Mutating a minibinder against UPF0213 protein BH0048

Target, UPF0213 protein BH0048: MNHYVYILECKDGSWYTGYTTDVDRRIKKHASGKGAKYTRGRGPFRLVATWAFPSKEEAMRWEYEVKHLSRRKKEQLVSLKGGPYENTTKLSTT

Starting binder: SIREEYERLMERILASIPDDEEHREMKEDVEFLLDLLRSGEFSDRFLHIVMVEARKKFNSMPATDETKEHLKELDALNQKYLEEEKAKKQ

The two are predicted to dock like this:
């Protein structure tokens, strides 16, 4: 079973970092207003990045450290992961 | 420490990247990695995951003898981390 850390971009451009075992289901919950207090009313959402881990402990540690990165460092981390040849977790513009 | 070994290797990699517009993004990536390594704020596990991600992106580096040697060294450090973590759990 995979454990995921993800970053969502909200309507206002802010980024939300979260944990889940099912990314698609979790995004649907955010979209319906049932995801988290922070994201309520802030849709639509864009999935910026995901990371997969074999254990919850590893995913939660990654989530904690990513969540505490400055926005600039989060952007740099995501850019490193995506690269020019990879765009599955990094959506192009509007 | 493994962190110091990553830092020294990233310094050597940065020095080997041509200083031109074609390689600007790669230089920025390595500079970011050095910033993370030097800050002292991140766990070895976090830094390892970032280095594994970076290793994949470094496949786009020019295929010189020097870059090939650097990538072999990075692969070795990534493996060394896993072996050290296994030893801690025993």
């Amino acid at each position: 079973m995979n454990h995921y850390v993800y970053i969502l971009e909200c309507k206002d451009g802010s980024w939300y970092t979260g944990y889940t075992t099912d990314v698609d289901r979790r995004i649907k919950k955010h979209a319906s207003g049932k995801g988290a207090k922070y994201t309520r009313g802030r849709g639509p959402f864009r999935l910026v990045a995901t990371w997969a881990f074999p254990s919850k402990e590893e995913a939660m540690r990654w989530e904690y450290e990513v969540k505490h990165l400055s926005r600039r460092k989060k952007e740099q981390l995501v850019s490193l992961k995506g690269g020019p040849y990879e765009n599955t977790t990094k959506l192009s513009t509007t | 420490s493994i962190r110091e070994e990553y830092e020294r290797l990233m310094e050597r990699i940065l020095a080997s990247i041509p200083d031109d517009e074609e390689h600007r993004e790669m230089k920025e990536d390595v500079e970011f990695l050095l910033d993370l390594l030097r800050s002292g704020e991140f766990s070895d596990r976090f830094l390892h995951i970032v280095m594994v991600e970076a290793r994949k992106k470094f496949n786009s580096m020019p295929a010189t003898d020097e870059t090939k040697e650097h990538l072999k060294e990075l692969d070795a450090l990534n493996q060394k981390y896993l072996e050290e973590e296994k030893a801690k759990k025993q």

All structures and binding outcomes here were computed predictions, with no experimental measurements behind them.

1. The first candidate carried L36T, in helix 2 of the binder, where Leu36 rested against target Lys73. Predicted affinity was lower than for the starting design, which remained the template. Thr36 made no lasting contact with the target, while binder Asp29 gained a hydrogen bond to target Ser79. A shorter, more polar side chain with less preference for helices probably fitted this position less well.

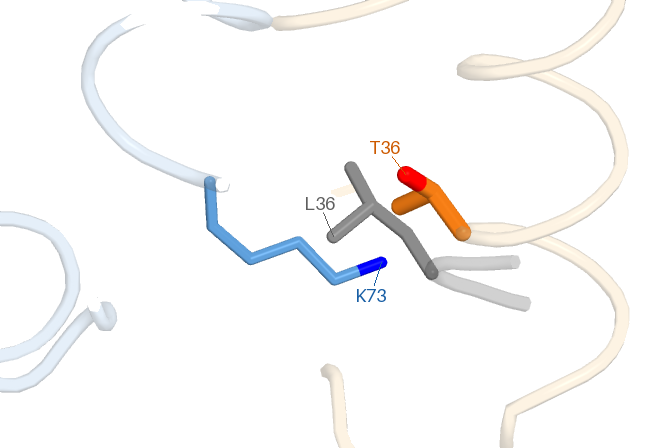
L36T beside target Lys73, with the old side chain in gray, the new one in orange and the target's residue in blue. Here and below, any dashes link polar atoms that lie close in one sampled model; the description keeps to bonds found in a majority of the models.

2. F32Y and K57V were tried together. Binder Phe32, in helix 2, lay against target Lys73, Gln76 and Leu77. Binder Lys57, in helix 3, hydrogen-bonded to the backbone of target Ser79 and touched Leu80 and Gly83. The pair was predicted to impair binding severely. The complex could not be modelled reliably, so the effects of the added hydroxyl and the lost lysine could not be separated.

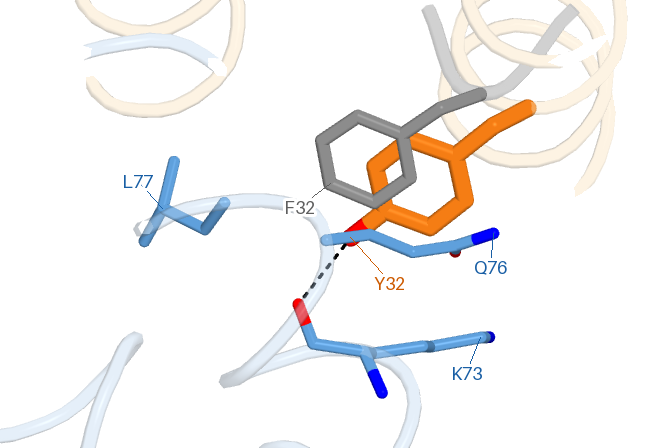
F32Y with target Lys73, Gln76 and Leu77.

3. K56R changed a helix 3 lysine that only grazed target Tyr85. The mutation was predicted to be harmless but brought no clear gain, and it was not kept. Arg56 brushed target Thr89 and Lys90 instead. Exchanging one loosely engaged positive side chain for another apparently mattered little.

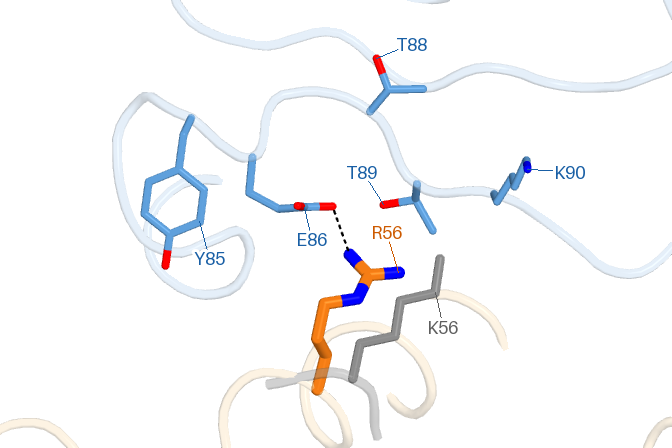
K56R near target Tyr85, Glu86, Thr88, Thr89 and Lys90.

4. This candidate combined I49R and V50R in helix 3. Both original residues sat against target Trp62, and Ile49 also met target Phe53. Predicted affinity was far lower, and no dependable binding arrangement emerged. Adjacent long, charged side chains were probably hard to accommodate on this aromatic surface, since burying a charge strips away its water, although either mutation could have dominated.

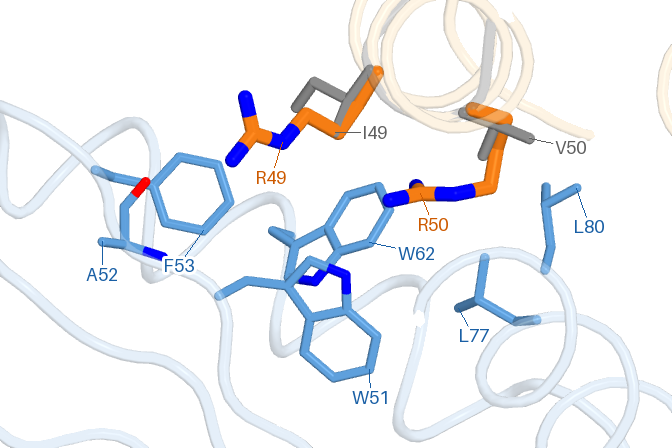
I49R and V50R laid onto the template's pose, with target Phe53, Trp62, Leu77 and Leu80.

5. S43H was paired with K57Q. Binder Ser43, in the loop before helix 3, hydrogen-bonded to target Glu65 through both backbone and side chain, while binder Lys57 engaged target Ser79, Leu80 and Gly83. Together the mutations were predicted to be harmful. His43 scarcely reached Glu65, and Gln57 lay against Leu80 and hydrogen-bonded to its backbone. The binder shifted: its Glu41 formed a salt bridge with target Lys73, its Leu36 left that lysine, and its Phe42 met target Trp62. Losing the serine's hydrogen bonds may have contributed, but that change was not isolated.

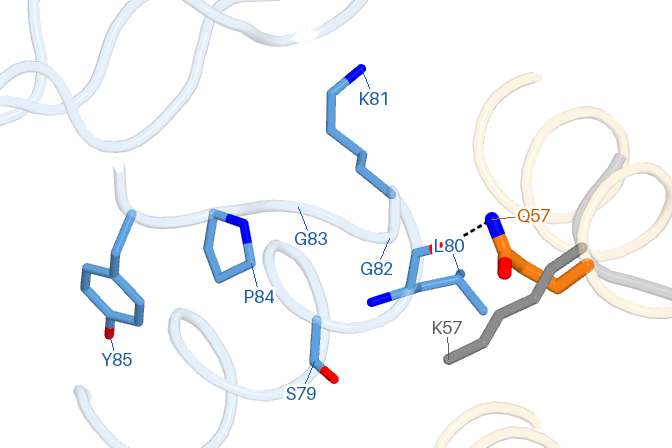
K57Q alongside the target segment from Ser79 to Tyr85.

6. R45I and V50R altered helix 3, where Arg45 formed a salt bridge with target Glu58 and Val50 touched target Trp62. A large drop in predicted affinity followed. The binder could not be placed on the target with any certainty. V50R was shared with candidate 4, which suggested that arginine was poorly tolerated there, but removal of the salt bridge was also a possible cause.

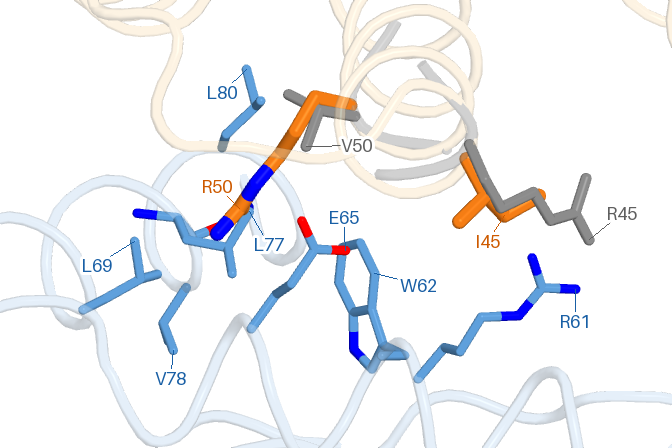
V50R and R45I superimposed on the template's pose, with target residues including Arg61, Trp62, Glu65 and Leu77.

7. L36F put an aromatic ring in place of the helix 2 leucine that contacted target Lys73. It was predicted to impair binding. Phe36 reached target Lys73, Gln76 and Leu77, but the binder moved and its Phe32 lost contact with Lys73. The new ring probably competed for a surface that Phe32 already covered, so wider contact at one position did not improve the whole interface.

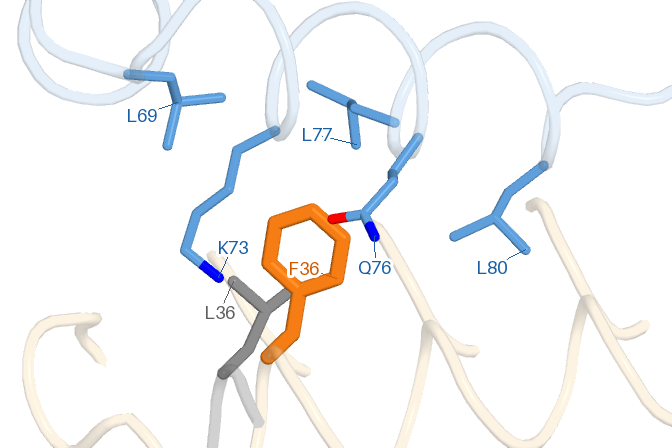
L36F among target Leu69, Lys73, Gln76, Leu77 and Leu80.

8. E41N was combined with K56R. Binder Glu41, in the loop after helix 2, made only glancing contact with target Glu65, as binder Lys56 did with target Tyr85. Predicted affinity was higher, and the candidate became the template with both mutations. Asn41 still only skimmed Glu65, Arg56 grazed target Lys90, and binder Leu36 lost its contact with target Lys73. These contacts did not explain the gain. Since K56R alone had changed little, removal of the negative charge at position 41 may have helped, by itself or together with the arginine.

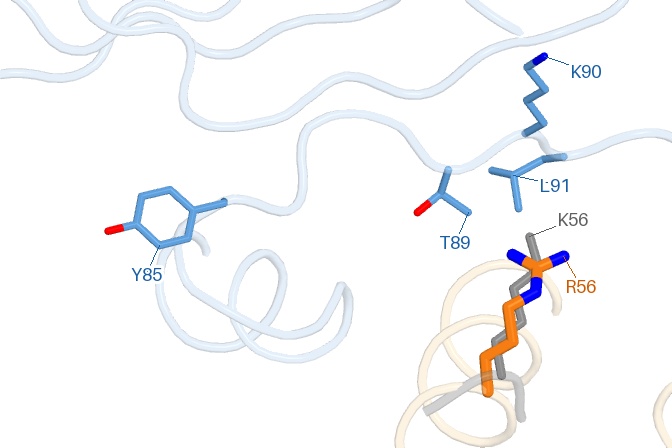
K56R with target Tyr85, Thr89, Lys90 and Leu91.

9. V50L enlarged the helix 3 valine, which in the new template nestled against target Trp62 and Leu77. The mutation was predicted to be very harmful. Leu50 kept both partners, but the binder shifted, its Glu53 lost a hydrogen bond to target Trp51, and its Phe42 came against target Glu65. The space probably suited valine closely enough that even one extra carbon displaced the helix.

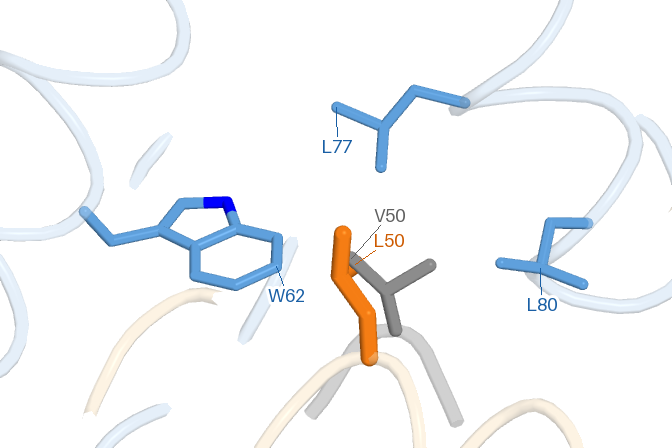
V50L with target Trp62, Leu77 and Leu80.

10. R45H replaced the helix 3 arginine that paired with target Glu58. This candidate had lower predicted affinity than the template. His45 still touched Glu58 but formed no salt bridge, and binder Ala54 lost contact with target Leu80. Histidine, shorter and mostly uncharged at neutral pH, was likely a poor substitute opposite a carboxylate.

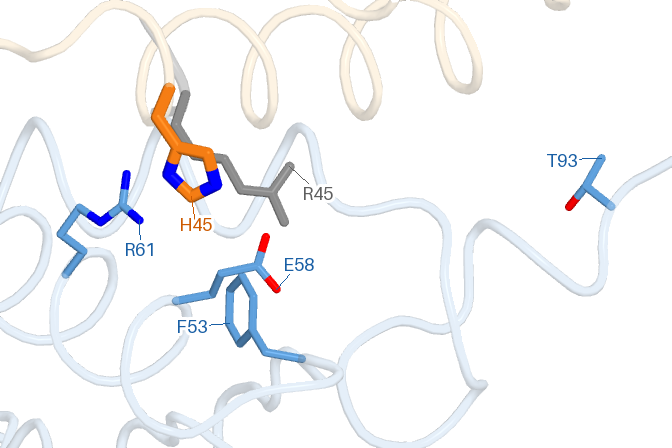
R45H near target Phe53, Glu58, Arg61 and Thr93.

11. K57V was next tried alone, removing the binder lysine that hydrogen-bonded to the backbone of target Ser79 and lay along Leu80. The change was predicted to impair binding. Val57 hardly reached Leu80, and its side chain could donate no hydrogen bond. Binder Val50 also parted from target Leu77, although binder Glu53 gained packing against target Lys81. Valine probably lacked the reach and polar tip that suited this edge of the site.

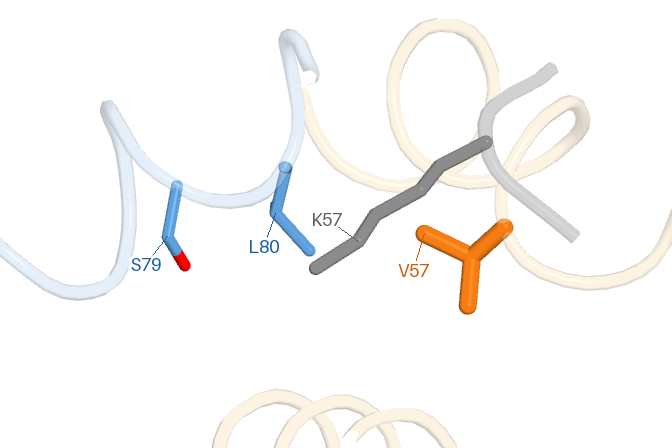
K57V beside target Ser79 and Leu80.

12. E53M exchanged a helix 3 glutamate that hydrogen-bonded to target Trp51 and formed a salt bridge with target Lys81. It was predicted to improve binding and was carried into the template. Met53 settled against target Trp62, Leu80 and Leu91, and binder Leu36 regained contact with target Lys73. A flexible nonpolar chain in these hydrophobic surroundings was apparently worth more than the polar bonds it replaced, perhaps because it avoided the cost of partly burying a charge.

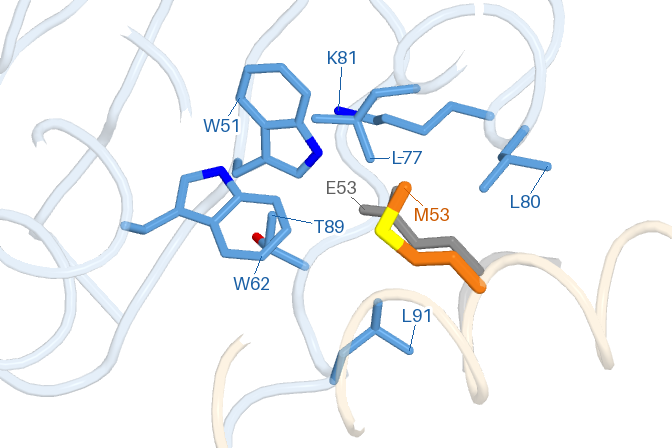
E53M among target Trp51, Trp62, Leu80, Lys81 and Leu91.

13. V50L and M53L placed two leucines in helix 3. Val50 had contacted target Trp62 and Leu77, and Met53 had contacted target Trp62, Leu80 and Leu91. Predicted affinity fell. Leu50 made only faint contact with Trp62, Leu77 and Leu80, while Leu53 kept Leu80 and Leu91 but lost Trp62. Binder Ala54 also came away from Leu80. Poorer packing around the tryptophan was a plausible cause, but V50L had been unfavorable alone, so the effect of M53L remained unclear.

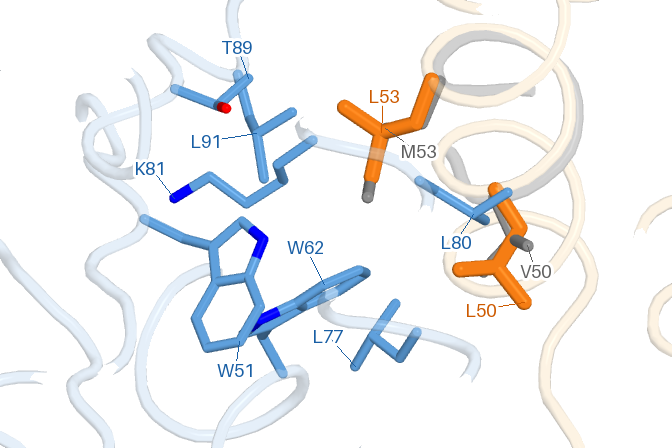
M53L and V50L with target Trp62, Leu77, Leu80 and Leu91.

14. M53Y came with R56K, a return to the starting lysine. Binder Met53 lay against target Trp62, Leu80 and Leu91, and binder Arg56 brushed target Lys90 and Leu91. Predicted affinity was essentially unchanged, so the template was retained. Tyr53 hydrogen-bonded to target Trp51 and the backbone of Asn87, and it packed against Leu77, Leu80, Lys81, Asn87 and Leu91. Lys56 also bonded to Asn87, and binder Lys57 switched from the backbone of target Ser79 to its side chain. However, binder Leu36 lost target Lys73, and neither binder position 50 nor 53 still packed against Trp62. The gains and losses may have cancelled.

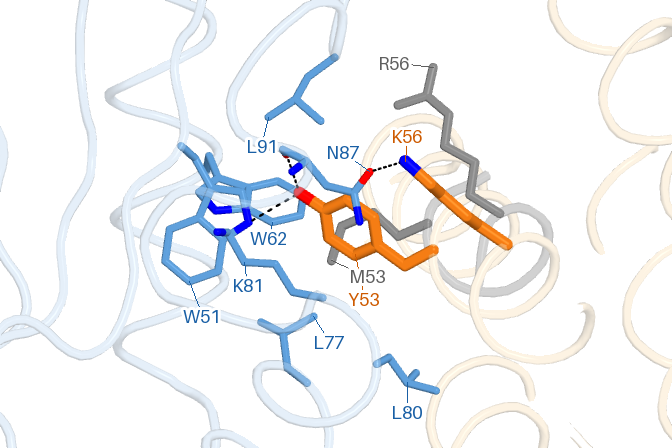
M53Y and R56K with target residues including Trp51, Trp62, Leu80 and Asn87.

15. I49N introduced a small amide into helix 3, where Ile49 touched target Trp62 and Leu91. The mutation was predicted to be helpful, and this candidate became the template. Asn49 stayed against Trp62 and met target Pro84 in place of Leu91, while binder Met53 gained contact with target Leu77. No new hydrogen bond to the target appeared, so the benefit may have come from neighbors settling more closely once the branched isoleucine was gone.

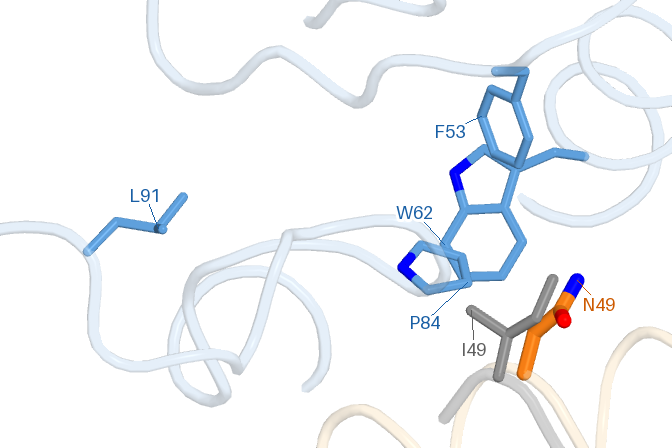
I49N with target Phe53, Trp62, Pro84 and Leu91.

16. D29I replaced a helix 2 aspartate that leaned on target Leu80. It was predicted to be neutral for binding and was not adopted. Ile29 touched the same leucine, and binder Lys57 lost its hydrogen bond to the backbone of target Ser79. A better hydrophobic match may have offset that loss, or neither change mattered much.

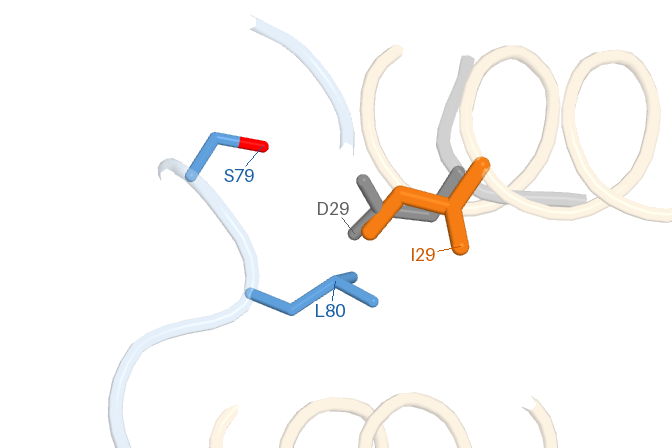
D29I next to target Ser79 and Leu80.

17. K57L substituted leucine for the helix 3 lysine, which in the template still bonded to the backbone of target Ser79 and rested on Leu80. Predicted affinity was much lower. Leu57 retained the Leu80 contact without the hydrogen bond, and binder Ala54 separated from Leu80. Candidate 16 had lost the same bond at little overall cost, so lysine's length, charge or influence on nearby packing probably mattered as well.

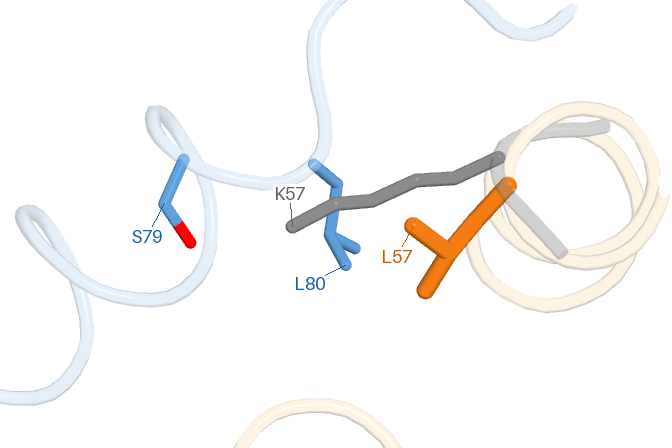
K57L with target Ser79 and Leu80.

The best design overall was candidate 15, carrying E41N, I49N, E53M and K56R. Its predicted affinity was far higher than that of the starting binder, and its interface was modelled with confidence.

Final binder: SIREEYERLMERILASIPDDEEHREMKEDVEFLLDLLRSGNFSDRFLHNVMVMARRKFNSMPATDETKEHLKELDALNQKYLEEEKAKKQ

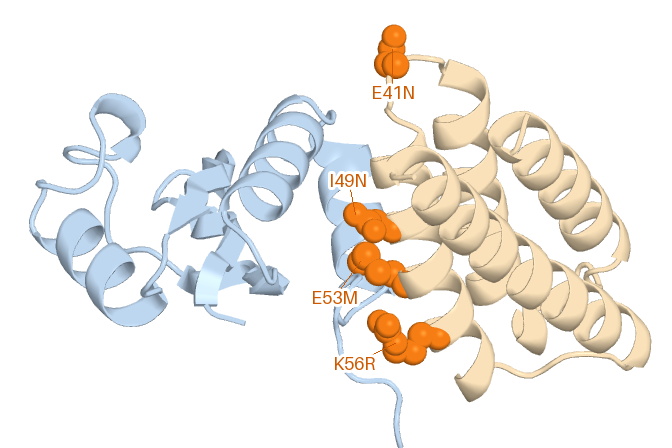
The whole final complex, with the target in pale blue, the binder in pale orange and the side chains changed by E41N, I49N, E53M and K56R as orange spheres.

Against this target, the predictions favored a closely fitted, mostly nonpolar center over target Trp62, Leu77 and Leu80. In binder helix 3, that meant a compact valine at 50, a flexible methionine rather than glutamate at 53, and asparagine rather than isoleucine at 49. Tyrosine at 53 did about as well as methionine when accompanied by Lys56. Binder Phe46 and Ala54 also lined this surface but were never varied. In binder helix 2, Phe32 covered target Lys73, Gln76, Leu77 and Leu80, and leucine at 36 was preferred to both threonine and phenylalanine.

Around that center, the predictions favored long, positively charged binder side chains: Arg45 opposite target Glu58, and Lys57 beside target Ser79 and Leu80. The best design also kept binder Ser43 hydrogen-bonded to target Glu65 and binder Asp35 paired with target Lys73, though neither was tested alone. Binder Asn41 and Arg56 were favored as a pair, and position 29 accepted aspartate or isoleucine.

The binder changes to avoid, by these predictions, were added bulk at 36 or 50, loss of the arginine at 45, and a hydrophobic replacement at 57. Arginine at 50 was also suspect, although it was only tried alongside other mutations.